Mutating a nanobody against bacterial ribosomal protein uL18

The target is large ribosomal subunit protein uL18: MEKKLNKKENRQRRAGRVRSRILGTAQRPRLSVFRSNRAIFLQLIDDQRGQTLVAASDAKMKGKNKMQRAQMVGAELAKLAQAKKIKQVVFDRGGYRFHGRVKAAAEGARQGGLVF

The starting nanobody, numbered sequentially rather than by an antibody scheme: QLQLQESGPGLVKPSETLSLTCTVSGGSVSGDDLSWGWIRQPPGKGLEWIGHIFHGGGTDYNPSLENRVTISVDTSKNQFSLKLSSVTAADTAVYYCARVEFSPPFTEHRGQGTLVTVSS

Computed backbone of the complex, before any changes:
Amino acid sequence: MEKKLNKKENRQRRAGRVRSRILGTAQRPRLSVFRSNRAIFLQLIDDQRGQTLVAASDAKMKGKNKMQRAQMVGAELAKLAQAKKIKQVVFDRGGYRFHGRVKAAAEGARQGGLVF
Amino acid sequence: QLQLQESGPGLVKPSETLSLTCTVSGGSVSGDDLSWGWIRQPPGKGLEWIGHIFHGGGTDYNPSLENRVTISVDTSKNQFSLKLSSVTAADTAVYYCARVEFSPPFTEHRGQGTLVTVSS
Repeated sequence: MEKKLNKKENRQRRAGRVRSRILGTAQRPRLSVFRSNRAIFLQLIDDQRGQTLVAASDAKMKGKNKMQRAQMVGAELAKLAQAKKIKQVVFDRGGYRFHGRVKAAAEGARQGGLVF
Repeated sequence: QLQLQESGPGLVKPSETLSLTCTVSGGSVSGDDLSWGWIRQPPGKGLEWIGHIFHGGGTDYNPSLENRVTISVDTSKNQFSLKLSSVTAADTAVYYCARVEFSPPFTEHRGQGTLVTVSS
């Protein structure tokens, strides 16, 4: 009799090995990325207080393609971080691959001076 | 002025679904530059992000909880909600709802929190 593989067991093993929680602090906040078809949203999060310290999105930007806007949002986030004396962050790409708009946003943030 | 108010049962039995609602007043849940989130703090531990919901319904959940979590918005009631299924004692925590505004000024508003105890 063939034993059926338990998908729950495989998911639990994968979760325990592959994904770790990424936590930010006020001094080294978590750079969180959310990407929709229309927009990219970036936050710097202090996970100890559940507080977003800075945020930026391209939801209302005009006249540039999505990749260019993603880079610009990354650079804008870095500018906002400088105003709050934040330089080091922990990058959290979420469930997205480090590619495309996610990569462009991270590159823009680094070009703007964030270290991660 | 914007206010966020958590509501729901303070006591939930193991294996049941924890269900909380956040009522938003002084603002709308329908902005395209907003996200709505849930955060919790178990007794004696640090904060844990549960997840966010964005304009258009897209969600981003903590990977450790994603199999059990649903966050949704009810625009007719100006509310958003959390459902966490199959709870255990480890899910006992103070739960906070929050709004992040991505347009300047960039702000986060958090509710006062509500304790949910998972106990038989």

All structures here are computer models, and the effects on binding are predicted from them rather than measured.

The first candidate combines Asp60 to Lys in CDR2 with Glu108 to Gln in CDR3, and is predicted to strengthen binding. Where Asp60 rests against target Phe34, the longer, positive lysine forms a salt bridge with target Asp92 and hydrogen bonds to Ser32 and the Val33 backbone. Gln108 keeps its hydrogen bond to the target's Thr52 backbone and adds bonds to that side chain and the Gly50 backbone. Elsewhere, binder Asp32 gains a salt bridge with the target's own Lys60, while binder Asp33 loses its hydrogen bond to target Ser57. Neither mutation can be credited alone, and both enter the parent sequence.

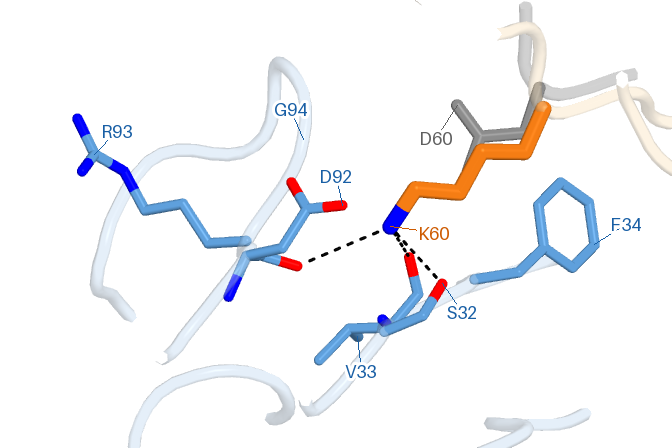
Asp60 to Lys, with the old side chain gray, the new one orange, and target residues including Ser32, Val33 and Asp92 blue. Each close-up shows one of several predicted models, with close polar atoms joined by dashes; the text follows the consensus of the predictions, so the two can differ.

Changing Phe54 to Met in CDR2 is predicted to weaken binding sharply. Phe54 lies against target Phe34 and Phe41, and the variant has no reliable binding pose. A flexible methionine probably cannot replace a flat ring among aromatic neighbours.

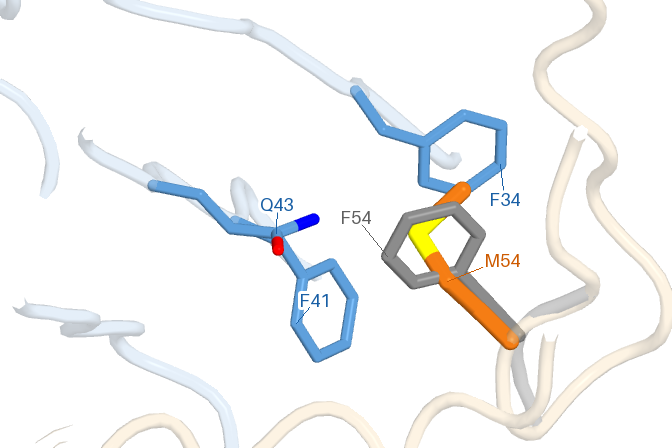
Phe54 to Met, overlaid on the parent pose beside target Phe34 and Phe41.

With Phe54 to Ile, the nanobody is far less likely to bind, by the model. Its placement becomes uncertain, suggesting that hydrophobicity alone does not satisfy the target's aromatic patch.

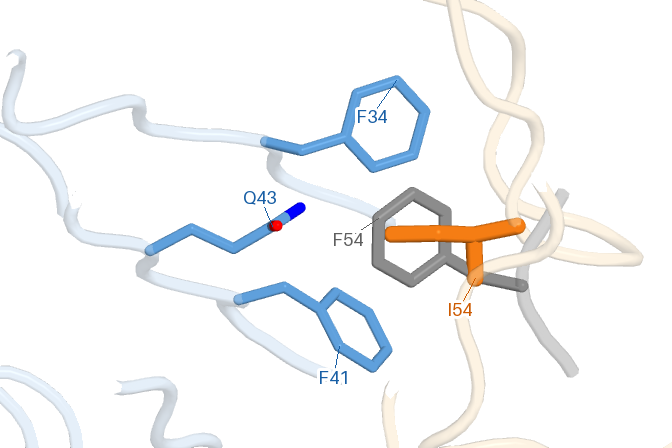
Phe54 to Ile beside target Phe34, Phe41 and Gln43.

Pairing Phe54 to Val with Ser103 to Gly in CDR3 is predicted to diminish binding greatly. No dependable complex emerges. Ser103 has no consistent target contact, so the lost ring is the likelier cause, though glycine could also loosen the loop.

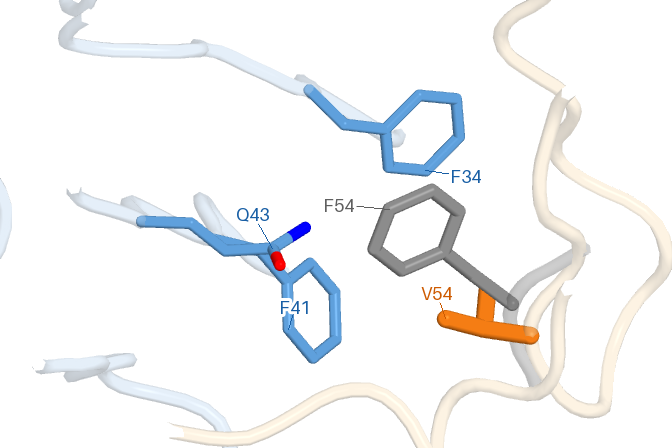
Phe54 to Val, overlaid on the parent pose near target Phe34 and Phe41.

Asp32 to Pro in CDR1 plus Phe102 to Glu in CDR3 is predicted to weaken binding severely. Proline cannot keep the salt bridge to target Lys60, and glutamate puts a charge where a ring covers target Phe41, Gln43 and Ala55 through Ser57. Either could explain why the model cannot settle on a pose.

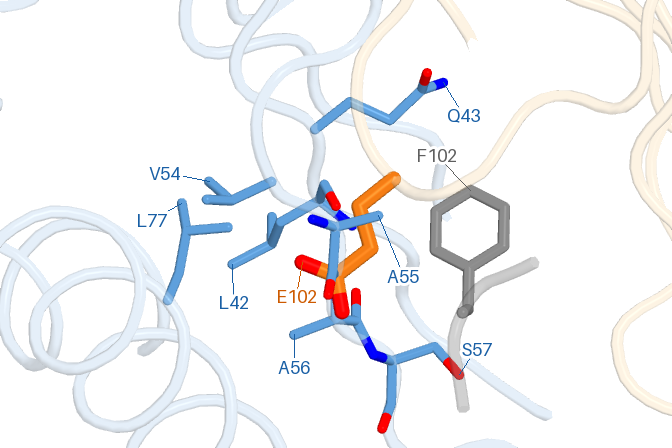
Phe102 to Glu, overlaid on the parent pose near target Gln43, Ala55 and Ser57.

Phe106 to Ile in CDR3 makes the nanobody much less likely to bind, by the model. Phe106 touches target Ala55 and Leu80, and the shorter, branched isoleucine may not span that nonpolar surface, although there is no trustworthy pose to check.

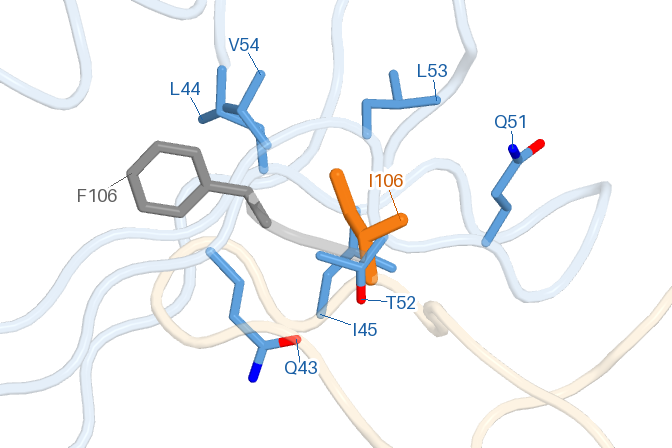
Phe106 to Ile, overlaid on the parent pose near target Thr52, Leu53 and Val54.

Changing Asp33 to Thr in CDR1 is predicted to boost binding. Both side chains sit against target Lys60, so the contacts do not explain the gain. Thr33 joins the parent sequence.

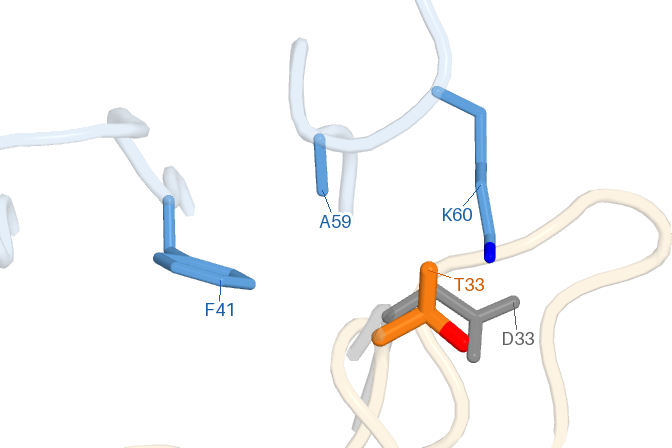
Asp33 to Thr beside target Phe41, Ala59 and Lys60.

The next candidate carries binder Lys60 to Ser and, in CDR3, Val100 to Ser, and is predicted to diminish binding greatly. It cannot be placed reliably. Serine lacks the reach and charge to pair with target Asp92, and offers less nonpolar surface than Val100 presents to target Thr52. This candidate cannot separate the two effects.

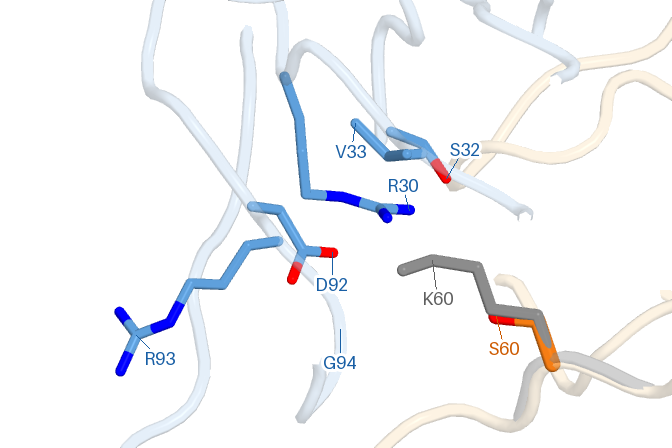
Binder Lys60 to Ser, overlaid on the parent pose near target Val33 and Asp92.

Together, Phe54 to Tyr and Phe106 to Trp are predicted to weaken binding sharply. Both positions stay aromatic, yet no convincing pose results. The hydroxyl may suit target Phe34 and Phe41 poorly, or the larger indole may not fit by target Ala55.

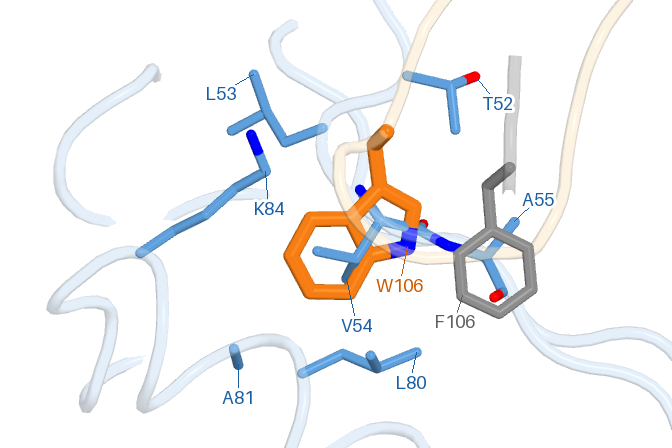
Phe106 to Trp, overlaid on the parent pose near target Ala55 and Leu80.

His52 to Ser in CDR2 leaves the nanobody far less likely to bind, by the model. His52 only grazes target Gln43 and Ile45, so its contacts hardly explain the loss of a clear pose. Its ring may instead support neighbouring binder side chains.

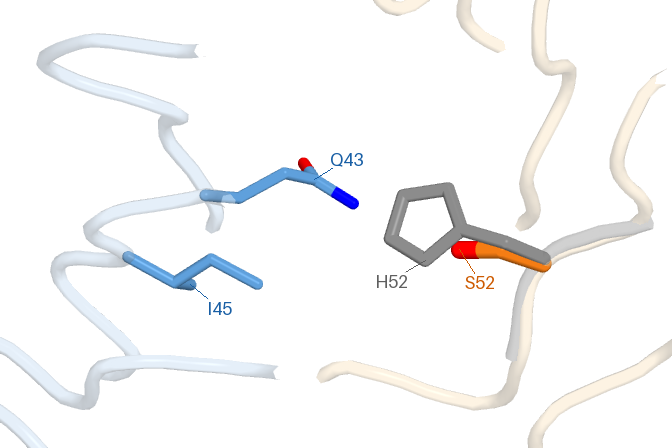
His52 to Ser, overlaid on the parent pose beside target Gln43 and Ile45.

Combining Phe54 to Tyr with Phe106 to Tyr is predicted to diminish binding severely. Each ring gains only a hydroxyl, but the docking becomes unreliable, perhaps because polar groups are costly to bury against target Phe34, Phe41 or Ala55. Both candidates containing Tyr54 also alter position 106, so neither site can be blamed alone.

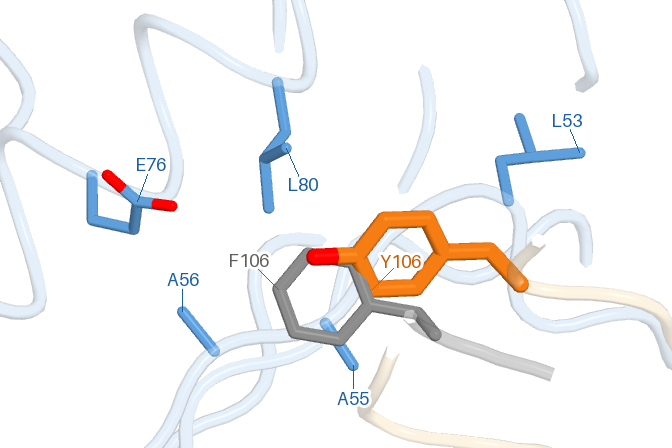
Phe106 to Tyr near target Ala55, Glu76 and Leu80.

Trp36 to Leu in CDR1 is predicted to strengthen binding greatly. Neither residue makes a consistent contact with the target, so the interface offers no direct explanation. One possibility is that a smaller side chain lets the binding loops settle differently. Leu36 is carried into the parent sequence.

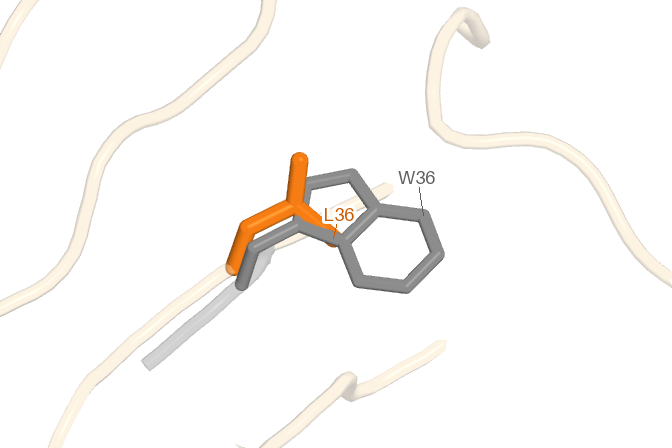
Trp36 to Leu, with no target residue close enough to draw.

With Phe102 to Trp, the model finds the nanobody much less likely to bind. No credible pose appears, which suggests that the site formed by target Phe41, Gln43 and Ala55 through Ser57 accommodates a phenyl ring better than a bulkier indole.

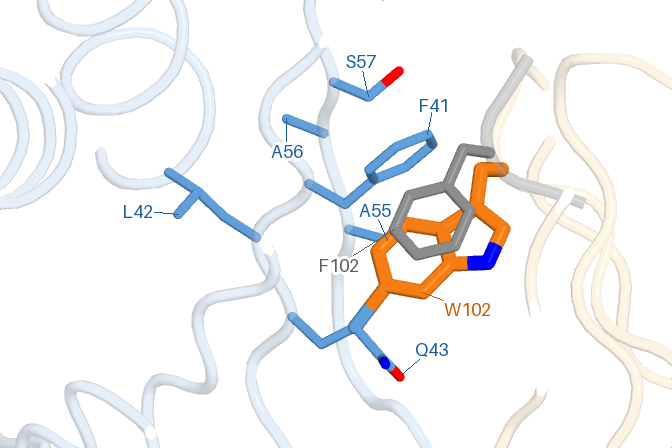
Phe102 to Trp among target Phe41, Gln43, Ala55 and Ser57.

Mutating binder Lys60 to Asn is predicted to leave binding about the same. Asparagine gives up the salt bridge to target Asp92 and the hydrogen bonds to the Val33 and Asp92 backbones, and only brushes target Ser32, Val33 and Phe34. It also removes a positive charge close to target Arg19, so relief of repulsion may offset those losses. The parent sequence keeps lysine.

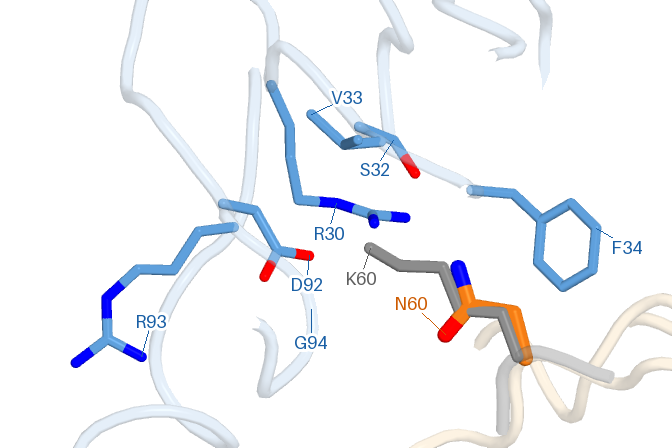
Binder Lys60 to Asn near target Ser32, Val33, Phe34 and Asp92.

Phe102 to Tyr is predicted to weaken binding. Tyrosine touches the same target residues and adds a hydrogen bond to target Gln43. That bond may not repay the cost of stripping water from the hydroxyl and fitting it into a snug site.

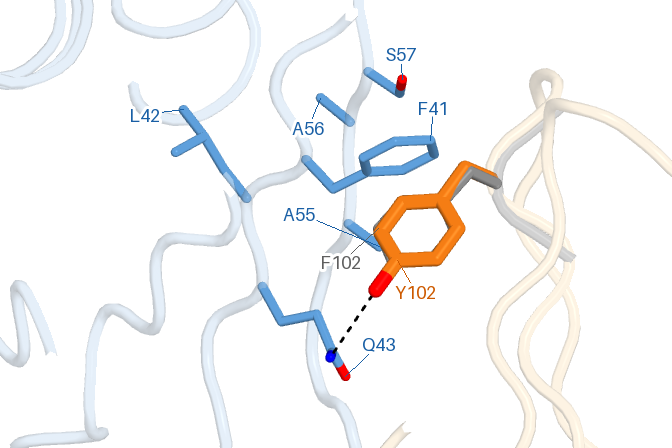
Phe102 to Tyr among target Phe41, Gln43, Ala55 and Ser57.

Changing Phe102 to Gly is predicted to diminish binding drastically. Glycine removes the whole ring and makes CDR3 more flexible, either of which could account for the lack of a well-defined complex.

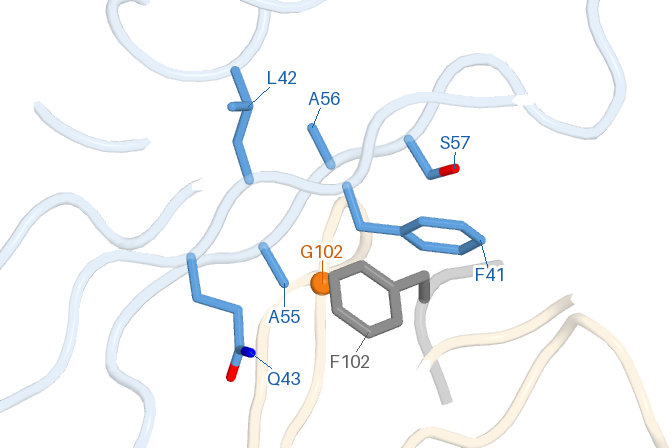
Phe102 to Gly, overlaid on the parent pose near target Phe41, Gln43 and Ala55.

Reverting Thr33 to Asp makes little difference to predicted binding. Either residue again lies against target Lys60. Threonine's earlier advantage is not seen with Leu36 present, so it may depend on context. The parent sequence retains Thr33.

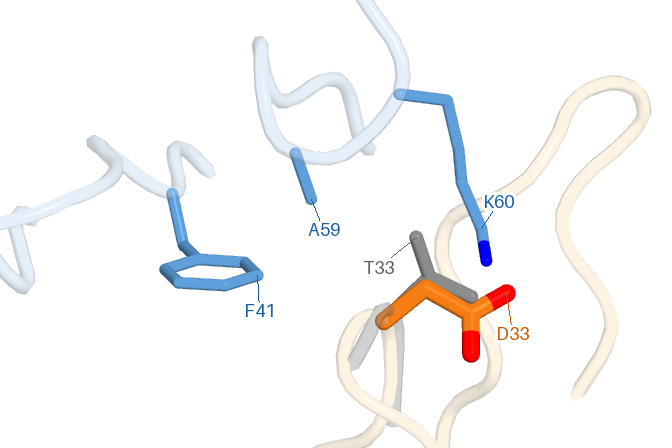
Thr33 to Asp beside target Phe41, Ala59 and Lys60.

The best design carries Asp33 to Thr, Trp36 to Leu, Asp60 to Lys and Glu108 to Gln. By the model, it has a well-defined interface and is far more likely to bind than the starting nanobody.

Its sequence is: QLQLQESGPGLVKPSETLSLTCTVSGGSVSGDTLSLGWIRQPPGKGLEWIGHIFHGGGTKYNPSLENRVTISVDTSKNQFSLKLSSVTAADTAVYYCARVEFSPPFTQHRGQGTLVTVSS

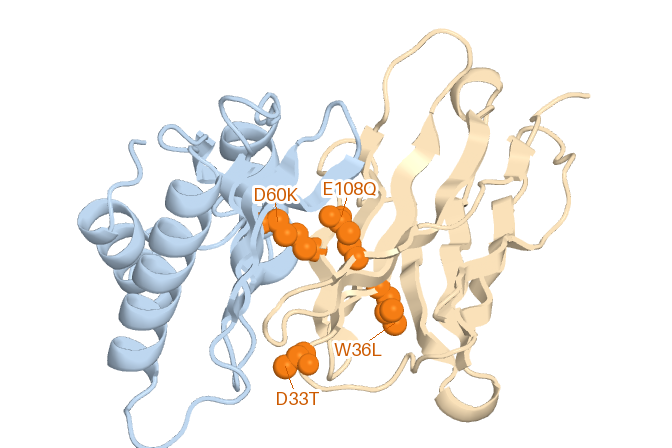
The final complex, with the target pale blue, the binder pale orange and the side chains that differ from the start as orange spheres.

Against uL18, the predictions favor phenylalanine at three binder positions: 54 against target Phe34 and Phe41, 102 against target Phe41, Gln43 and Ala55 through Ser57, and 106 along target Thr52 through Ala55. Around this core, the best model pairs binder Asp32 with target Lys60, and hydrogen bonds binder Gln108 and Arg110 to the target backbone at Thr52 and Arg49, though none of these is tested alone.

The predictions also favor binder His52 and Leu36 despite little or no direct contact. Binder position 60 accepts lysine or asparagine, so its salt bridge appears optional, and position 33 accepts threonine or aspartate once Leu36 is present. The main thing to avoid is replacing the core phenylalanines, since every candidate that makes them smaller, larger or more polar is predicted to bind more weakly, even when it gains a hydrogen bond.